# Substitutions in a minibinder against an Acidobacteriota lipoyl-binding domain-containing protein

The target is a lipoyl-binding domain-containing protein from unclassified Acidobacteriota.

Target sequence: MIHLRCGEERFEVHLREGAGGVEVAVRGQVFRFSVAEAGAGAFAVTNGRRGDTLHLVREGNAVHLFWRGAAYALTEERESSRAAHRHDPGTLEAPMPGRVVAVRVVPGQRVSKGEDMLVVEAMKMENALRAPRAGIVRAIHVAAGDMVAPGRPLVEIEAGAGPQ

Starting binder sequence: MEKFKFKYLAMVFDKDGNEPLKLRTAYFEGDTVYLEDDDGKLYELEYIDFYKNLIGQYVARFIYKDKSLENYEVYAILNYL

Here is the predicted structure of the unmutated complex.
């Protein structure tokens, strides 16, 4: 069994390798794939209906993946499983330097995971920053027009009985 | 010491398929981004777009300004894991 972490989500992945390919069980679903090495760190993967090429590189417990034109960074956690070891998951921070264009929430507001909270302009593009978890907005540390940078908390969300 | 305050993990993808995916460091300085290679040489990048991937990570996409390197694309992962 493999434990993968992606941001705040954790996945328990069960693999079975056999002559007919790889069977993957995750979150109650079962997927079957044939996997072949394609050179230069690439793998050809098919489930009989769709075929694709994955590019990956591993560094320690991190797995970095390029797939269908998109980049991903995953963390493999060992079986005796890490406890929570990261920053407060209810704190939204700026991902890069930019300027706040809009604040779309107020203190006390109930939000769902993924709900728009802020718009930040960076590299001449407006980017919506979304709630990292469901809960109640506890604090907002920025206003429209503010310059922000990584390491500055923007919004704090208190975990609780959110909308679900 | 380091001249740049903002650095991110970046993946370098060879569109021609000749080289494996490589990990590098991207440095953001105002509106300019530099990529540091294995020997410390800095390459200026041209910004293409910004997206949120399927698992919620923010990714900035670049190409090299040096056109002799046009076969590469660079992806910086902006929110830490």
């Amino acid at each position: 069994m493999i434990h993968l972490r992606c941001g705040e989500e954790r996945f328990e992945v069960h693999l079975r390798e056999g002559a007919g390919g790889v069977e993957v069980a995750v979150r109650g679903q079962v997927f079957r794939f044939s996997v072949a090495e394609a050179g230069a760190g690439a793998f050809a993967v098919t489930n009989g209906r769709r075929g694709d090429t994955l590019h990956l590189v591993r560094e320690g417990n991190a797995v970095h993946l390029f797939w269908r034109g998109a980049a991903y960074a995953l963390t493999e956690e060992r079986e005796s499983s890490r406890a929570a070891h990261r920053h407060d998951p209810g704190t939204l921070e700026a991902p890069m330097p930019g300027r706040v264009v809009a604040v779309r929430v107020v203190p006390g507001q109930r939000v769902s995971k993924g709900e728009d909270m802020l718009v930040v302009e960076a590299m001449k593009m407006e980017n919506a920053l979304r709630a990292p978890r469901a809960g109640i907005v506890r604090a907002i540390h920025v206003a429209a027009g503010d310059m922000v940078a990584p390491g500055r908390p923007l919004v704090e969300i208190e975990a609780g009985a959110g909308p679900q | 010491m380091e001249k740049f305050k903002f650095k991110y993990l970046a993946m370098v993808f060879d569109k021609d398929g000749n080289e494996p995916l490589k990990l590098r460091t991207a440095y953001f300085e105002g509106d300019t981004v530099y990529l540091e290679d294995d020997d410390g040489k800095l390459y200026e990048l041209e910004y293409i777009d910004f997206y949120k991937n399927l698992i919620g990570q923010y990714v900035a996409r670049f190409i090299y300004k040096d056109k002799s390197l046009e076969n590469y694309e660079v992806y910086a992962i902006l929110n830490y894991l």

All structures and effects described here come from computation, and none has been measured experimentally.

## Trial 1: K52Q

K52Q is predicted to tighten the binder's hold on the target relative to the starting design. Lys52, in the binder's fourth strand, has no persistent partner, whereas glutamine rests against target Arg130. A neutral amide plausibly suits this neighbor better than another positive charge. Elsewhere, binder Met11 gains contact with target Leu65 and binder Phe50 with target Leu129, while binder Tyr8 loses target Met96. The variant becomes the parent.

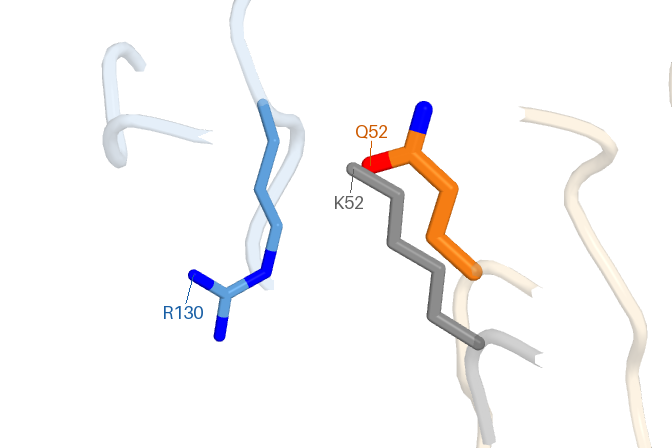
K52Q beside target Arg130, with the old side chain in gray, the new one in orange and target residues in blue. Each close-up shows one of several predicted models, with close polar atoms joined by dashes; the text follows the consensus of the predictions, so the two can differ.

## Trial 2: F6Y

The F6Y variant shows essentially unchanged predicted binding. In the binder's first strand, Phe6 lies against target Pro97, Ala149 and Pro150. Tyrosine keeps the proline contacts but loses Ala149, and its hydroxyl finds no hydrogen-bond partner on the target. The shared aromatic ring appears sufficient for this nonpolar patch. The parent retains Phe6.

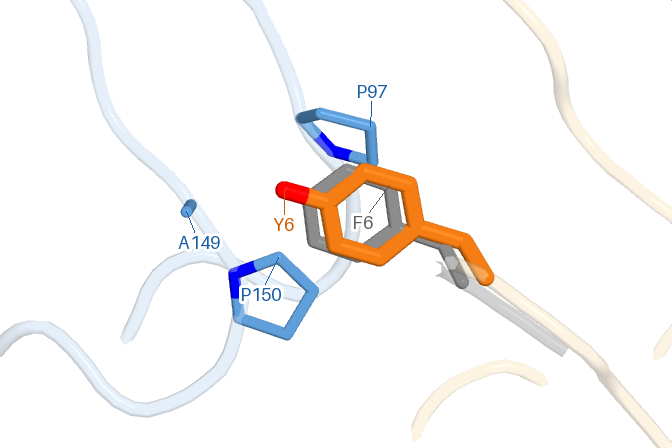
F6Y with target Pro97, Ala149 and Pro150.

## Trial 3: Y47L

The binder bearing Y47L is expected to engage the target about as tightly as the parent does. Tyr47, in the fourth strand, contacts target Met123 and Met125 and hydrogen-bonds to target Asn127. Leucine preserves the methionine contacts without that bond, and binder Phe50 loses target Leu129. This suggests that covering the methionines matters more than the polar link. Tyr47 is kept.

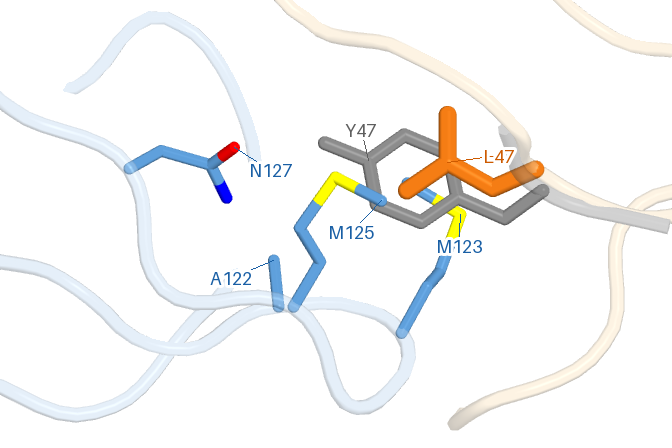
Y47L with target Ala122, Met123, Met125 and Asn127.

## Trial 4: E19L

E19L leaves the modelled grip on the target about where it was. Glu19 sits in a binder loop and only grazes target Ala40, and leucine makes no lasting contact. A hydrophobic side chain presumably has little to offer where there is no surface for it to cover. The substitution is not carried forward.

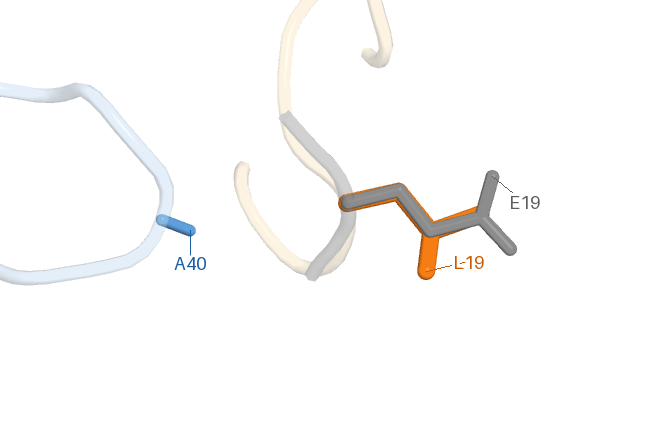
E19L near target Ala40.

## Trial 5: I55A

The I55A variant shows improved predicted binding over the parent. Ile55, in the loop after the binder's fourth strand, touches target Cys6 and Tyr72, and alanine keeps only Cys6. Binder Gln57 now reaches target Gly7, and the backbone of binder Leu81 hydrogen-bonds to target Arg5, although binder Met11 loses target Leu65. Removing a bulky, branched side chain may let the neighboring parts of the binder settle closer. K52Q+I55A becomes the parent.

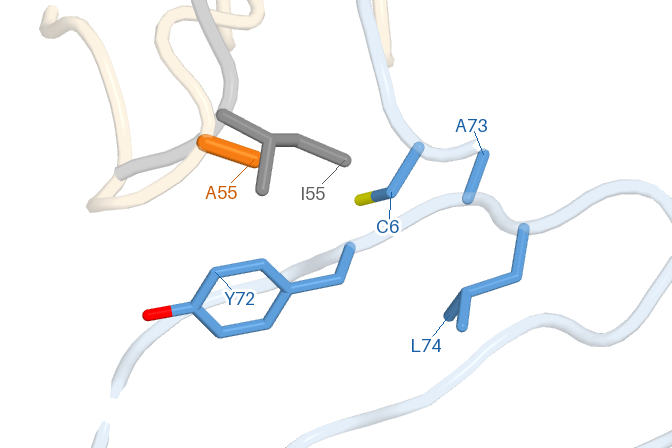
I55A with target Cys6, Tyr72, Ala73 and Leu74.

## Trial 6: L54T

With L54T, the binder is computed to engage the target about as firmly as the parent. Leu54, in the same loop, leans on target Tyr72. Threonine hydrogen-bonds to that tyrosine instead, and its backbone bonds to target Lys113, while the link from binder Leu81 to target Arg5 disappears. Tyrosine can accept either a nonpolar or a polar partner, and the gains and losses seem to balance. Leu54 stays.

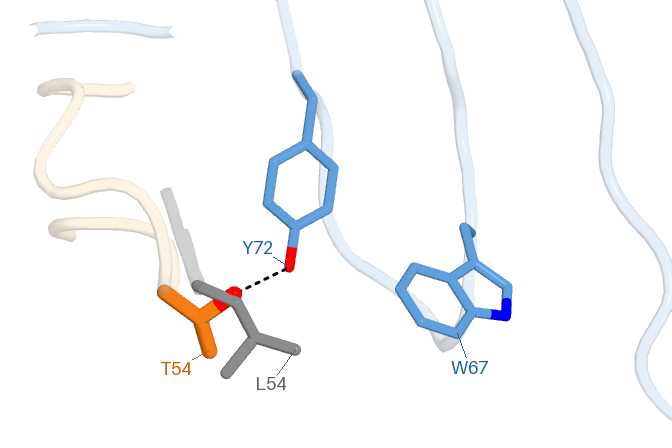
L54T with target Trp67 and Tyr72.

## Trial 7: F50M

F50M makes no appreciable difference to the predicted hold on the target. Phe50, in the binder's fourth strand, spans target Met96, Asn127 and Leu129, whereas the flexible methionine touches only Met96. The wider reach of the ring therefore appears dispensable. The parent is unchanged.

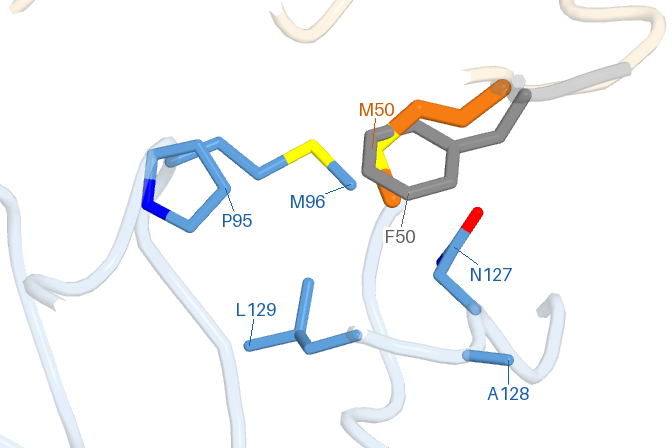
F50M with target Pro95, Met96, Asn127, Ala128 and Leu129.

## Trial 8: D31W

The D31W variant shows reduced binding in the prediction. Asp31, in a binder loop, lies against target Met123 and Lys124, and tryptophan extends this footprint to Glu121 and Ala122. Binder Phe50 also gains target Pro95, while binder Leu81 loses its bond to target Arg5. The broader contact does not account for the decline. Possibly a small acidic residue suits the vicinity of target Lys124 better than a bulky indole. Asp31 is retained.

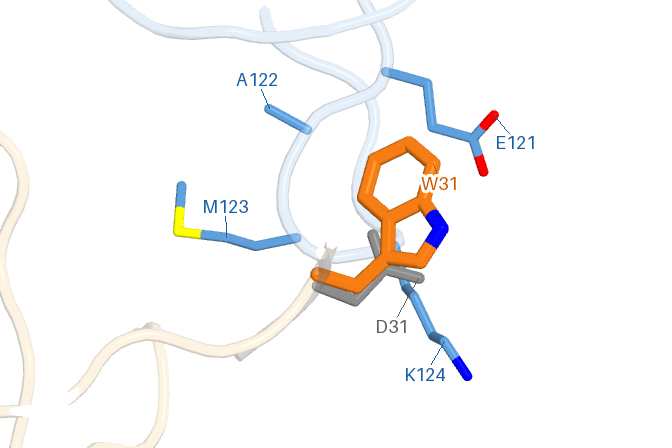
D31W with target Glu121, Ala122, Met123 and Lys124.

## Trial 9: F50L

The binder carrying F50L is predicted to bind about as tightly as the parent. Leucine maintains the contacts of Phe50 with target Met96 and Asn127 but gives up Leu129. Together with F50M, this suggests that a sizable hydrophobic side chain against target Met96 is enough, whether aromatic or not. Phe50 remains in place.

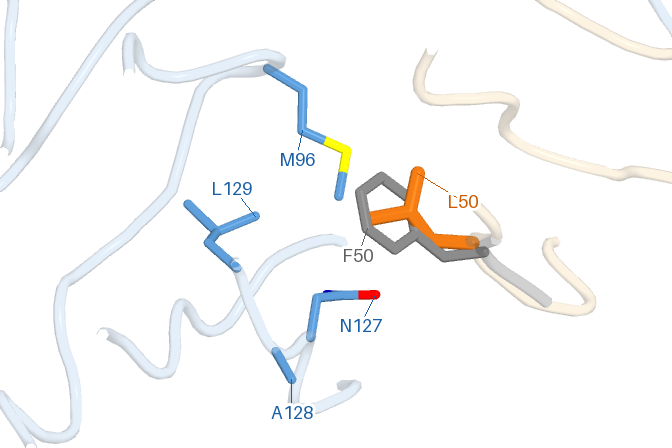
F50L with target Met96, Asn127, Ala128 and Leu129.

## Trial 10: L78E

L78E loosens the computed hold on the target compared with the parent. Leu78, in the loop near the binder's C terminus, covers target Pro95 and Met96, and glutamate makes no stable contact. These nonpolar residues offer a carboxylate nothing to pair with, so lost hydrophobic contact is the likely cause. Binder Met11 gains target Phe66 and binder Phe50 gains target Pro95, while the bond from binder Leu81 to target Arg5 is lost. Leu78 is kept.

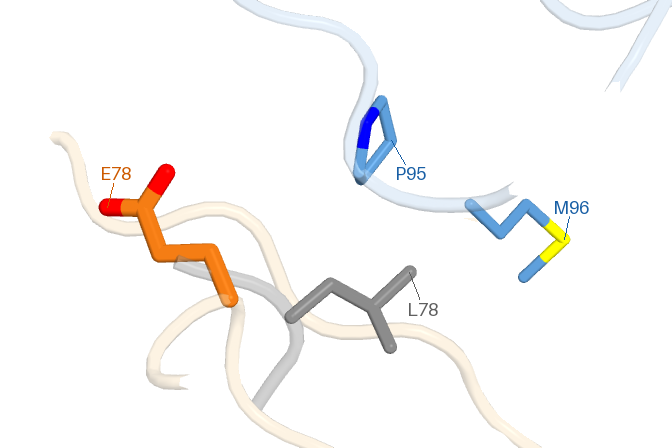
L78E with target Pro95 and Met96.

## Trial 11: L9K

The L9K variant shows much the same predicted binding as the parent. Leu9, in the binder's first strand, rests on target His64, and lysine trades this contact for a salt bridge with target Glu59. Pairing charges carries a cost in shedding water, which may be why the bridge only makes up for what is lost. The substitution is not adopted.

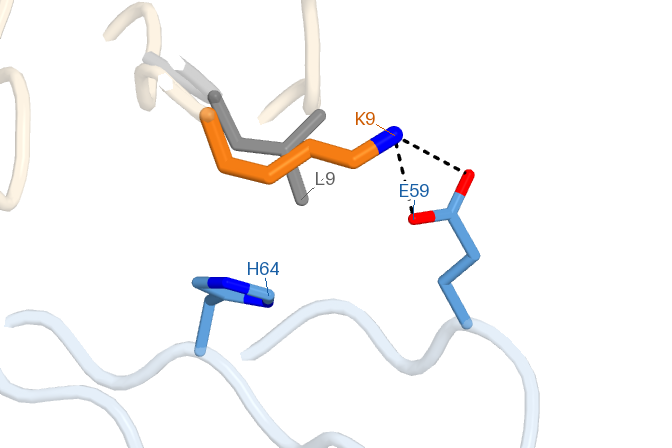
L9K with target Glu59 and His64.

## Trial 12: Y75F

The binder with Y75F is expected to engage the target as well as the parent does. In the sixth strand, tyrosine and phenylalanine both sit against target Phe66 and Ala71, and the variant also restores contact between binder Met11 and target Leu65. The ring seems to do the work on this hydrophobic surface, with little help from the hydroxyl. The parent keeps Tyr75.

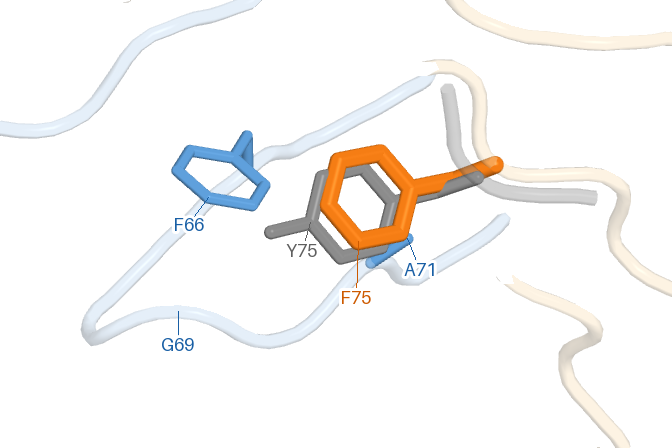
Y75F with target Phe66, Gly69 and Ala71.

## Trial 13: L81Y

L81Y leaves the predicted hold roughly as it was. Leu81, the binder's last residue, hydrogen-bonds through its backbone to target Arg5, whereas tyrosine merely brushes that arginine. The bond also disappears without penalty in L54T, so it is probably a minor contributor and an unlikely sole cause of the changes seen in other trials. Leu81 is retained.

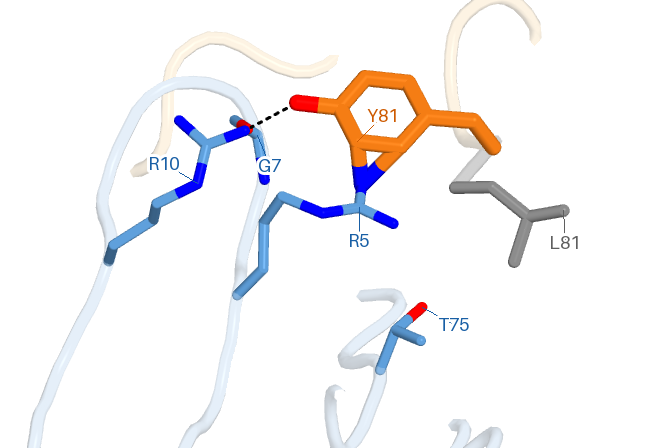
L81Y with target Arg5, Gly7, Arg10 and Thr75.

## Trial 14: Q57R

The Q57R variant shows greatly reduced predicted binding. Gln57, in the binder's fifth strand, contacts target Gly7 and Ala73 and hydrogen-bonds to the Ala73 backbone. Arginine keeps Gly7 and forms a salt bridge with target Glu8, but it abandons Ala73 and brings a positive charge close to target Arg5. Binder Leu81 also loses its bond to that arginine. The missing bond to Ala73 and the charge repulsion probably outweigh the new bridge. Gln57 stays.

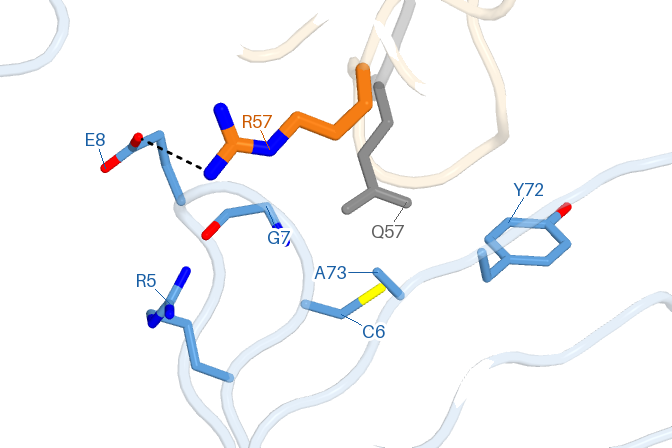
Q57R with target Arg5, Cys6, Gly7, Glu8, Tyr72 and Ala73.

## Trial 15: N53T

The binder bearing N53T is modelled to engage the target far less tightly than the parent. Asn53, in the fourth strand, hydrogen-bonds to the backbone of target Ala71 and lies against target Tyr72. Threonine keeps only the tyrosine contact. Binder Leu54 and Ile77 both lose target Tyr72, and binder Leu81 loses its bond to target Arg5. The shorter, branched threonine apparently cannot replace an amide that helps position this whole region. Asn53 is kept.

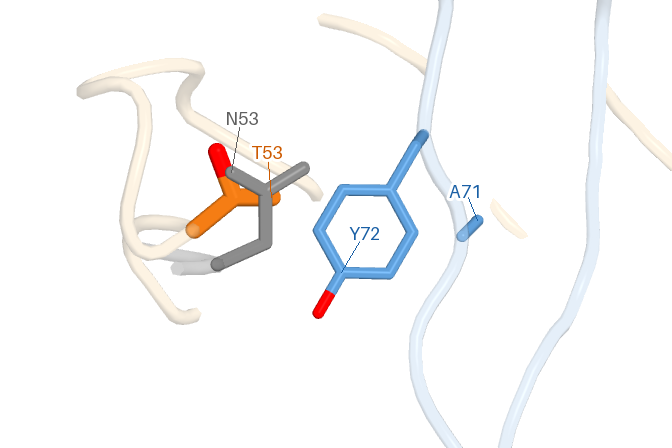
N53T with target Ala71 and Tyr72.

## The resulting design

The best design overall is K52Q+I55A. It is predicted to bind much better than the starting design, and its interface is modelled with confidence.

Final binder sequence: MEKFKFKYLAMVFDKDGNEPLKLRTAYFEGDTVYLEDDDGKLYELEYIDFYQNLAGQYVARFIYKDKSLENYEVYAILNYL

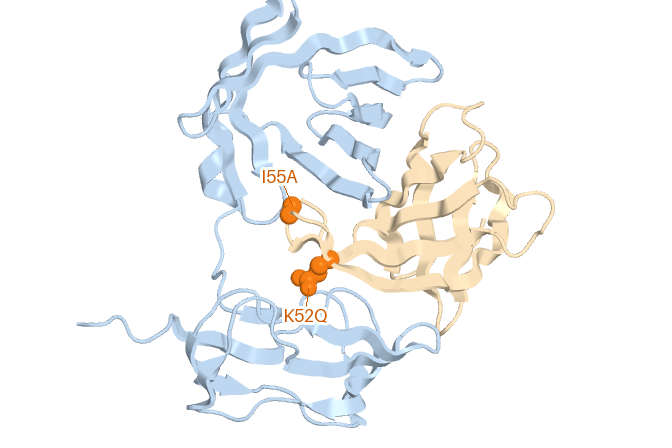
The whole final complex, with the target in pale blue, the binder in pale orange and the side chains that differ from the start as orange spheres.

## What the target wants from a binder

The predictions favor neutral amides that hydrogen-bond to the target strand running from Ala71 to Ala73. Binder Asn53 and Gln57 fill this role, and replacing them gives the largest computed losses. Nearby, the preferred binder residues are a small alanine at position 55, against target Cys6, and an uncharged glutamine at position 52, beside target Arg130.

Hydrophobic cover is favored over target Pro95 and Met96, particularly from binder Leu78. Other nonpolar contacts allow some choice: binder position 50 accepts phenylalanine, methionine or leucine, position 47 tyrosine or leucine, and positions 6 and 75 either phenylalanine or tyrosine. Binder Phe13, Leu21 and Leu23 meet the target strands bearing His55, Val57, His64 and Phe66, and binder Phe28 meets target Met96, Pro97 and Met123, but these positions are untested. The substitutions tried at binder positions 9, 19, 54 and 81 make little predicted difference.

The predictions argue against an acidic residue facing target Pro95 and Met96, arginine at binder position 57 near target Arg5, threonine at position 53, and tryptophan at position 31 beside target Lys124. Neither a new salt bridge nor a larger footprint is enough in itself to improve predicted binding.